Side-chain swaps in a minibinder against a putative tRNA methyltransferase

The target was a putative bacterial tRNA (cytidine(34)-2'-O)-methyltransferase. Its site spanned helices and loops bearing both nonpolar and charged side chains.

Target sequence: MRIVLFEPEIPPNTGNIARLCAATETPLHLIEPLGFSVDDKHLKRAGLDYWPHVNVVVHPNFEHFITSIQPSRLVMATTKASTAHHVFQFEPDDAIVMGPETRGLSDSMLEKSDHRVRIPIWGQVRSLNLSTATGILLYEALRQTDLIPS

Starting 73-residue binder: QSEYDSEEDRELFEEILESAPRKADRFTPELVENYLEQLRLYFDDNGRNPELLAELERIIRERYEAILARRAQ

Here is the predicted structure of the unmutated complex.
Amino acid sequence: MRIVLFEPEIPPNTGNIARLCAATETPLHLIEPLGFSVDDKHLKRAGLDYWPHVNVVVHPNFEHFITSIQPSRLVMATTKASTAHHVFQFEPDDAIVMGPETRGLSDSMLEKSDHRVRIPIWGQVRSLNLSTATGILLYEALRQTDLIPS
Amino acid sequence: QSEYDSEEDRELFEEILESAPRKADRFTPELVENYLEQLRLYFDDNGRNPELLAELERIIRERYEAILARRAQ
């Protein structure tokens, strides 16, 4: 299981996700542009004190991620998906792709995979924070694939 | 209950302003409003100071207006 952030825009959201990935030993992939620098000064400002404990790779573009990592399957997180996360069938080597906060994944990005997943929202809010959404999808995927240690 | 930490809030303020959209080719009315909405979600979810958010929103909207003024030239 791995997390991919496509062009993340709000640094402290990325920091929260990096902590999640460190806590779960989950590889994290960041697809540039990031909206921030990954040097120690910017990481500290974004609350990324956990960066040394994260298995993270920064890619200049999505094609670099594909060619260097060769993920077996891409799972696109989108509000446009018909399949809710609790119904979607995750696999152990899935790469869960999260879109930029302001715009989500574009149609051209969504066309790169037949696998799309949605988090249902039925209350009085329009969307979830990116780190909250990532945590929900990651833990559902880990639960389904028996990757949570007992 | 949020507790104001002026140094931590200053660091957050500076980081957000450095990362906020600045380039004219990506700075549309829809982008600005979506960005501000996502920023509000972060502040609400993490209990950050709402006065800091209000100041960030003001500055980011002023940046957008300045970009529009340049495009009109």
């Amino acid at each position: 299981m791995r997390i991919v952030l496509f062009e993340p825009e709000i640094p402290p959201n990325t920091g929260n996700i990096a902590r999640l990935c460190a806590a779960t030993e989950t590889p994290l992939h960041l697809i540039e542009p990031l909206g921030f620098s990954v040097d120690d000064k910017h990481l500290k400002r974004a609350g990324l004190d956990y960066w040394p404990h994260v298995n993270v790779v920064v890619h200049p573009n999505f094609e670099h991620f594909i060619t260097s990592i060769q993920p077996s399957r891409l799972v696109m997180a989108t509000t446009k998906a018909s399949t809710a996360h609790h119904v979607f069938q995750f696999e152990p080597d899935d790469a869960i792709v999260m879109g930029p906060e302001t715009r989500g994944l574009s149609d051209s990005m969504l066309e790169k995979s037949d696998h799309r997943v949605r988090i249902p929202i039925w209350g009085q809010v329009r969307s979830l924070n990116l780190s909250t959404a990532t945590g929900i999808l990651l833990y559902e995927a880990l639960r389904q694939t028996d990757l949570i240690p007992s | 209950q949020s507790e104001y930490d002026s140094e931590e809030d200053r660091e957050l303020f500076e980081e957000i302003l450095e990362s906020a959209p600045r380039k004219a080719d990506r700075f549309t009315p829809e982008l600005v409003e979506n960005y501000l909405e996502q920023l509000r979600l972060y502040f609400d979810d993490n209990g950050r100071n709402p006065e800091l958010l209000a100041e960030l929103e003001r500055i980011i909207r002023e940046r957008y207006e300045a970009i529009l003024a340049r495009r009109a030239q």

All structures and binding effects described here were computed, not measured in a laboratory. Target residues are labelled as such; all others are the binder's. Initially, binder helix 1 lay against target P11, P12, H42 and R45, and helix 2 against target I10, E101 and T102. Each mutant was built on the current lead, beginning with the starting design, and its swaps were carried forward only where stated.

1. The E11→M/S19→V mutant was predicted to bind about as well as the starting design. E11 had only grazed target R45, whereas M11 rested against target K44 and R45. V19 kept serine's contacts with target P11 and G35 and added target F36. The extra packing brought no evident net benefit.

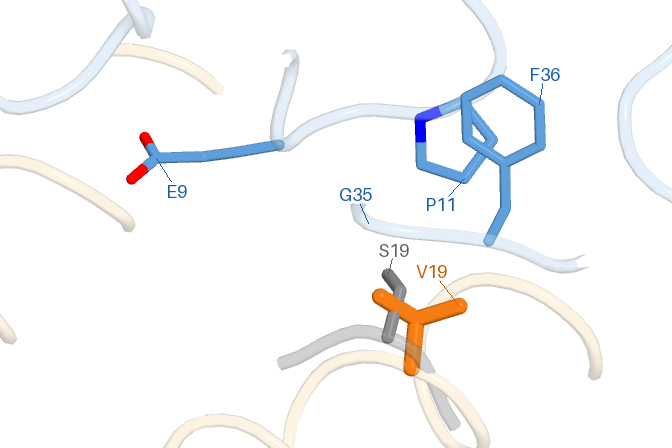
S19→V beside target E9, P11, G35 and F36, with the old side chain gray, the new one orange and target residues blue. Throughout, dashed lines are the polar contacts of just the one model drawn; the description keeps to bonds found in a majority of the models.

2. With L12→Q/E15→R/E18→R in place, the binder fell far below the current lead in predicted binding. It could not be placed reliably. L12 had touched target P12, and both glutamates had met target R45, E18 through a salt bridge, so lost nonpolar contact and charge repulsion were plausible causes.

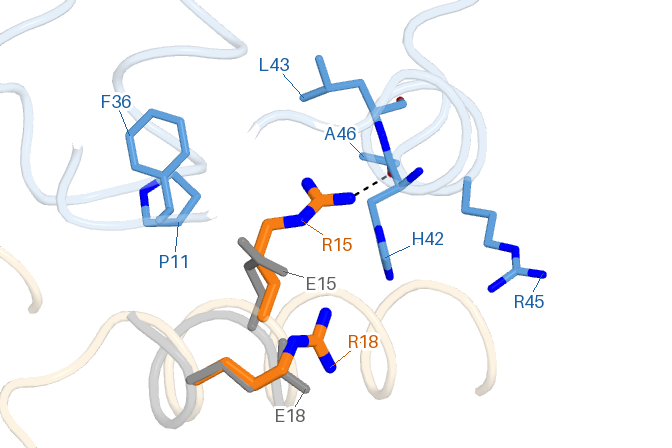
E15→R/E18→R, with target P11, H42 and R45 among the residues drawn.

3. According to the model, L12→R/E14→Q/S19→A greatly decreased binding. No dependable binding geometry emerged. The swaps removed the charge pairing E14 with target R45 and again put a polar side chain where leucine had met target P12, though neither effect was isolated.

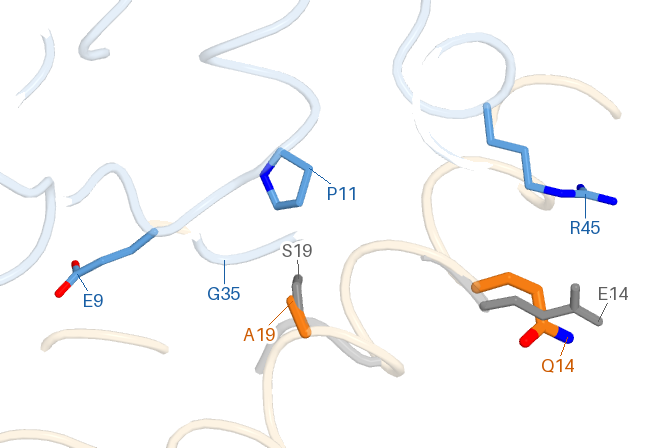
E14→Q/S19→A with target E9, P11, G35 and R45.

4. With E37→D/Q38→S, the binder's predicted hold was essentially unchanged. The shorter D37 lost the salt bridge to target R126, while S38 still touched target E101, as glutamine had. Neither longer side chain appeared essential at this stage.

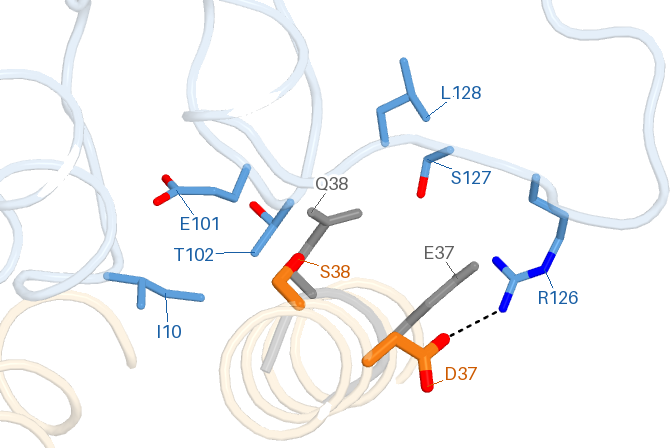
E37→D/Q38→S near target E101, T102 and R126.

5. E15→L/A24→M/L31→E strengthened predicted binding, and this mutant became the current lead. E15 had lain against target P11 and R45; L15 joined target P11 and L43, a nonpolar pairing likely to suit leucine. E31 exchanged leucine's packing against target T102 for a salt bridge with target R103. Either could have helped, while position 24 made no lasting contact.

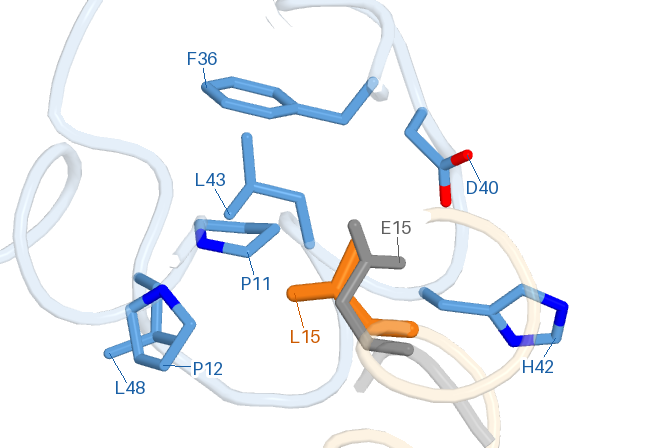
E15→L amid target P11, F36, H42 and L43.

6. Versus the current lead, E8→Y/E37→D/Y42→F was predicted to be the weaker binder. Y8 added target R45 to an existing contact with target A46, D37 kept the bridge to target R126, and F42 stayed against target P12. Elsewhere, N46 lost its hydrogen bond to target N16, a possible cause.

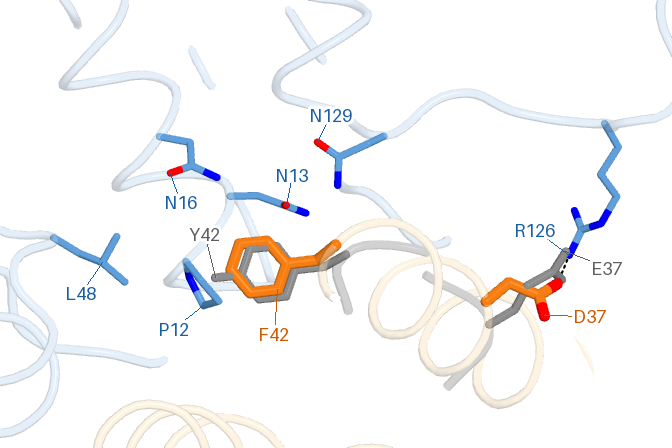
E37→D/Y42→F near target P12, N16 and R126.

7. With E14→T/I16→Y in place, the binder was predicted to underperform the current lead by a wide margin. Its position on the target became uncertain. E14 had touched target H42 and I16 had brushed target P12; tyrosine may have been too bulky there, but these contacts did not establish a cause.

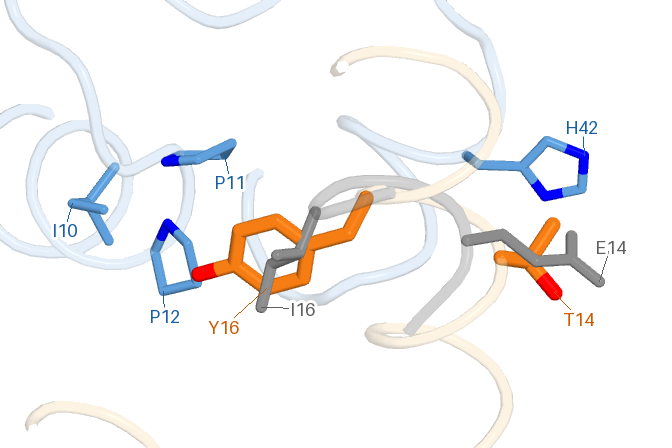
E14→T/I16→Y with target I10, P11, P12 and H42.

8. In the model, E37→V/R48→N decreased binding. Valine gave up the salt bridge to target R126, and N48 lost arginine's marginal contacts with target A46 and L48. Because mutant 4 had tolerated losing that bridge, other losses may have mattered, including L41's packing against target N129.

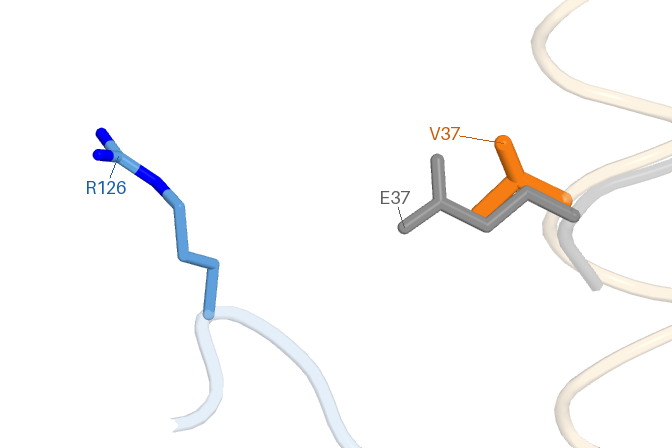
E37→V with target R126.

9. With P21→A/Y35→F, the modelled hold tightened, and both swaps were kept. F35 retained tyrosine's contacts with target I10 and T102 and added target E9, suggesting that the ring sufficed without its hydroxyl. Position 21 stayed off the interface, although replacing proline may have steadied helix 1.

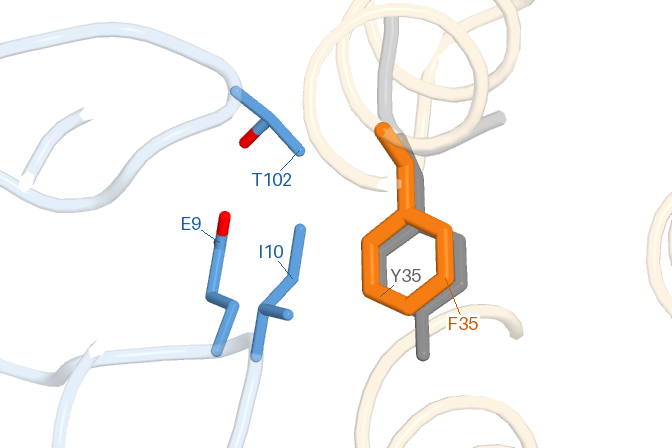
Y35→F with target E9, I10 and T102.

10. E8→V/D44→E strengthened computed binding and was carried forward. E8 had rested against target A46 and G47, whereas V8 only skimmed the former, and position 44 had no stable contact before or after. E14 gained contact with target H42 and L41 with target L128, but the swapped residues' own contacts did not explain the improvement.

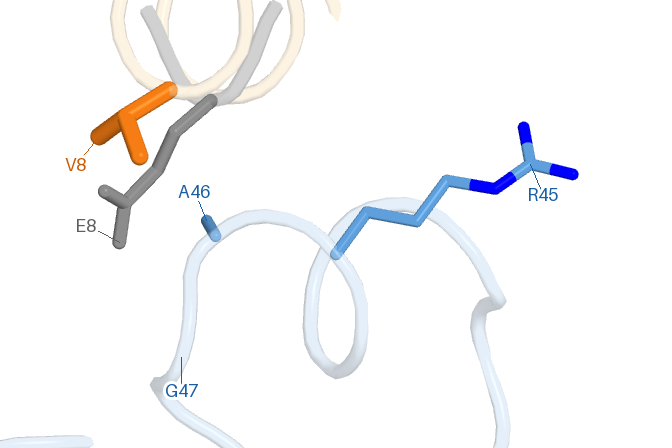
E8→V with target R45, A46 and G47.

11. Against the current lead, E7→P/L39→I/Y64→W was expected to be the weaker binder. I39 nearly lost leucine's contact with target I10, perhaps because isoleucine branches closer to the backbone, and the hydrogen bond from N46 to target N16 disappeared. Positions 7 and 64 lay off the interface but could have affected the fold.

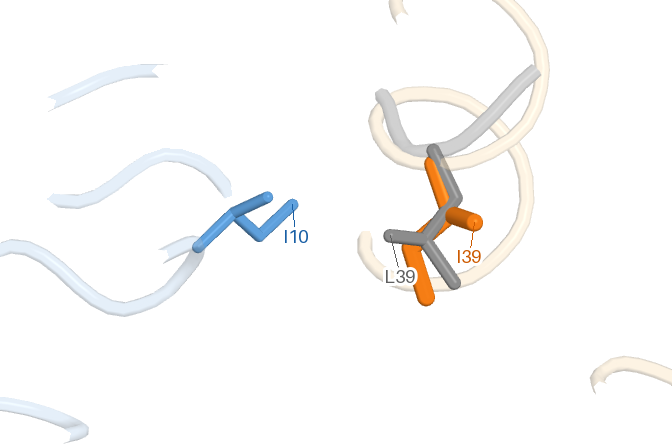
L39→I with target I10.

12. With K23→V/E51→D in place, the binder outperformed the current lead in the prediction and replaced it. K23 had touched target E9 and L34 and hydrogen-bonded to the backbone of target P33; V23 merely grazed target E9 and G35. Position 51 remained out of contact. The benefit may have been indirect, since E18 gained a hydrogen bond to target H42 and R22 settled against target F36.

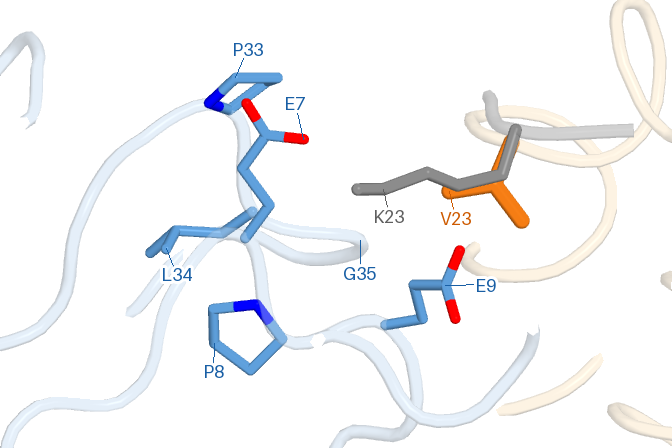
K23→V near target E9, P33, L34 and G35.

13. According to the model, E11→A/L39→F sharply decreased binding. Alanine still touched target H42 and R45 but could not make glutamate's hydrogen bond to that histidine, and E18's bond to it also vanished. The larger F39 extended from target I10 to target P11, possibly disturbing neighbouring Q38, which lost its hydrogen bond to the backbone of target L128.

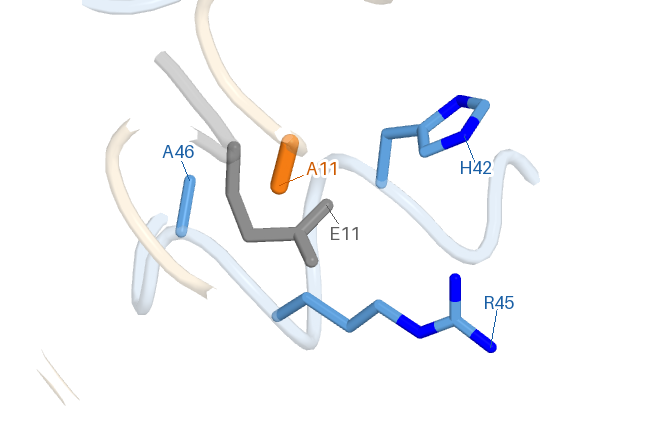
E11→A with target H42, R45 and A46.

14. With E11→G/E18→D/E31→Y, the predicted hold loosened greatly. Neither G11 nor the shorter D18 hydrogen-bonded to target H42, while D18 remained near the like-charged target D40. Glycine may also have destabilized helix 1. Y31 gave up contact with target R103 and hydrogen-bonded to target E9, and Q38 lost its bonds to the backbone of target L128 and L130.

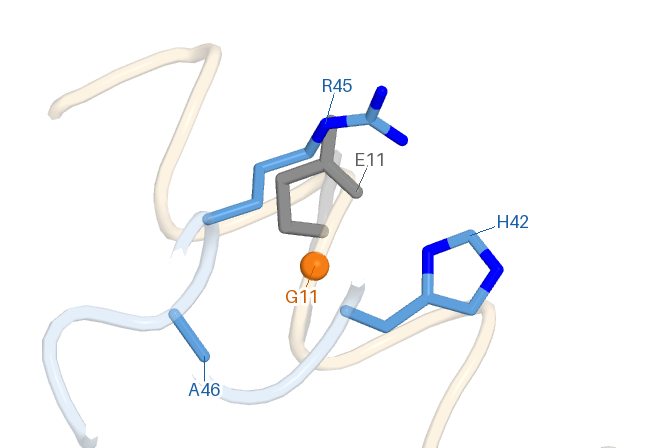
E11→G with target H42, R45 and A46.

15. E31→L/Q38→E weakened predicted binding. L31 kept contact with target T102 but not target R103. Unlike in the starting design, Q38 by now hydrogen-bonded to target N13 and the backbone of target L128 and L130, whereas E38 simply lay against target I10 and E101. Glutamate lacks the amide's hydrogen-bond donor, which probably mattered here.

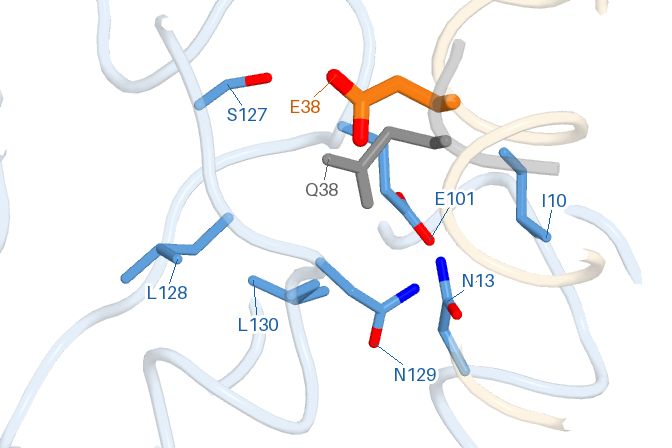
Q38→E near target N13, E101, L128 and L130.

16. Versus the current lead, Q38→Y/N46→S was predicted to be a much weaker binder. Y38 touched target E101 and S127 but reproduced none of glutamine's hydrogen bonds, and the shorter S46 lost the bond to target N16. A restored salt bridge between E37 and target R126 evidently did not compensate.

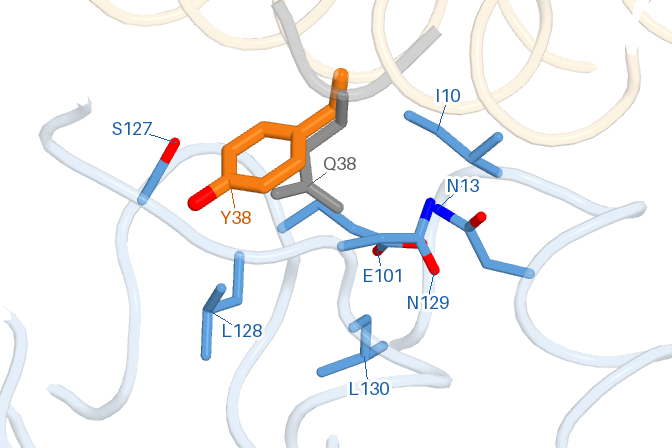
Q38→Y near target N13, E101, S127 and L128.

17. With R22→Y/N34→Q in place, the binder fell short of the current lead in modelled binding. Y22 kept arginine's contact with target G35 but not target F36. Q34 still touched target T102 but lost the hydrogen bond to its backbone, perhaps because the longer side chain misplaced the amide. Q38 also lost its bonds to target L128 and L130.

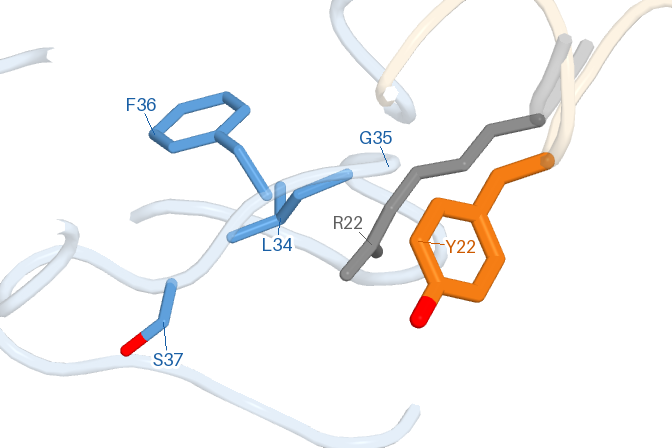
R22→Y with target L34, G35, F36 and S37.

The best design overall was mutant 12, which had accumulated E8→V/E15→L/P21→A/K23→V/A24→M/L31→E/Y35→F/D44→E/E51→D. It was predicted to bind far better than the starting design, and its interface was modelled with confidence.

Final sequence: QSEYDSEVDRELFELILESAARVMDRFTPEEVENFLEQLRLYFEDNGRNPDLLAELERIIRERYEAILARRAQ

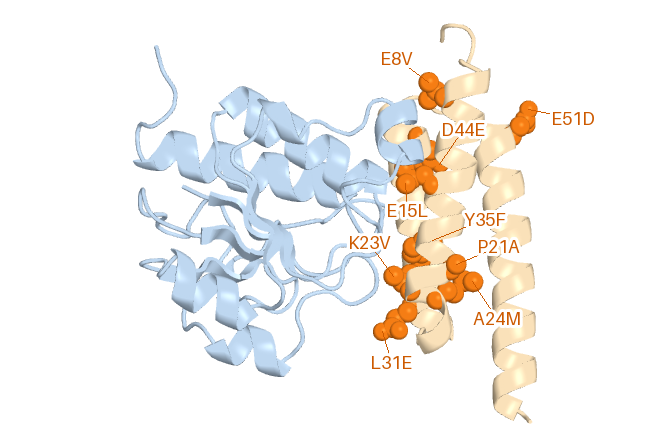
The final complex, with the target pale blue, the binder pale orange and side chains that differ from the start as orange spheres.

On helix 1, the predictions favored leucine at 15 against target P11 and L43, glutamates at 11 and 18 within hydrogen-bonding reach of target H42, and arginine at 22 along target G35 and F36. On helix 2, they favored glutamate at 31 near target R103, and nonpolar F35 and L39 against target I10. Amides supplied that helix's hydrogen bonds: N34 to target T102, Q38 to target N13, L128 and L130, and N46 to target N16.

The predictions disfavored mutants with polar residues at 12, arginines at 15 and 18, very small residues at 11, or aromatic bulk at 16 or 39, as well as those replacing Q38 once its hydrogen bonds had formed. Because every mutant combined swaps, each of these single-position preferences remained an inference.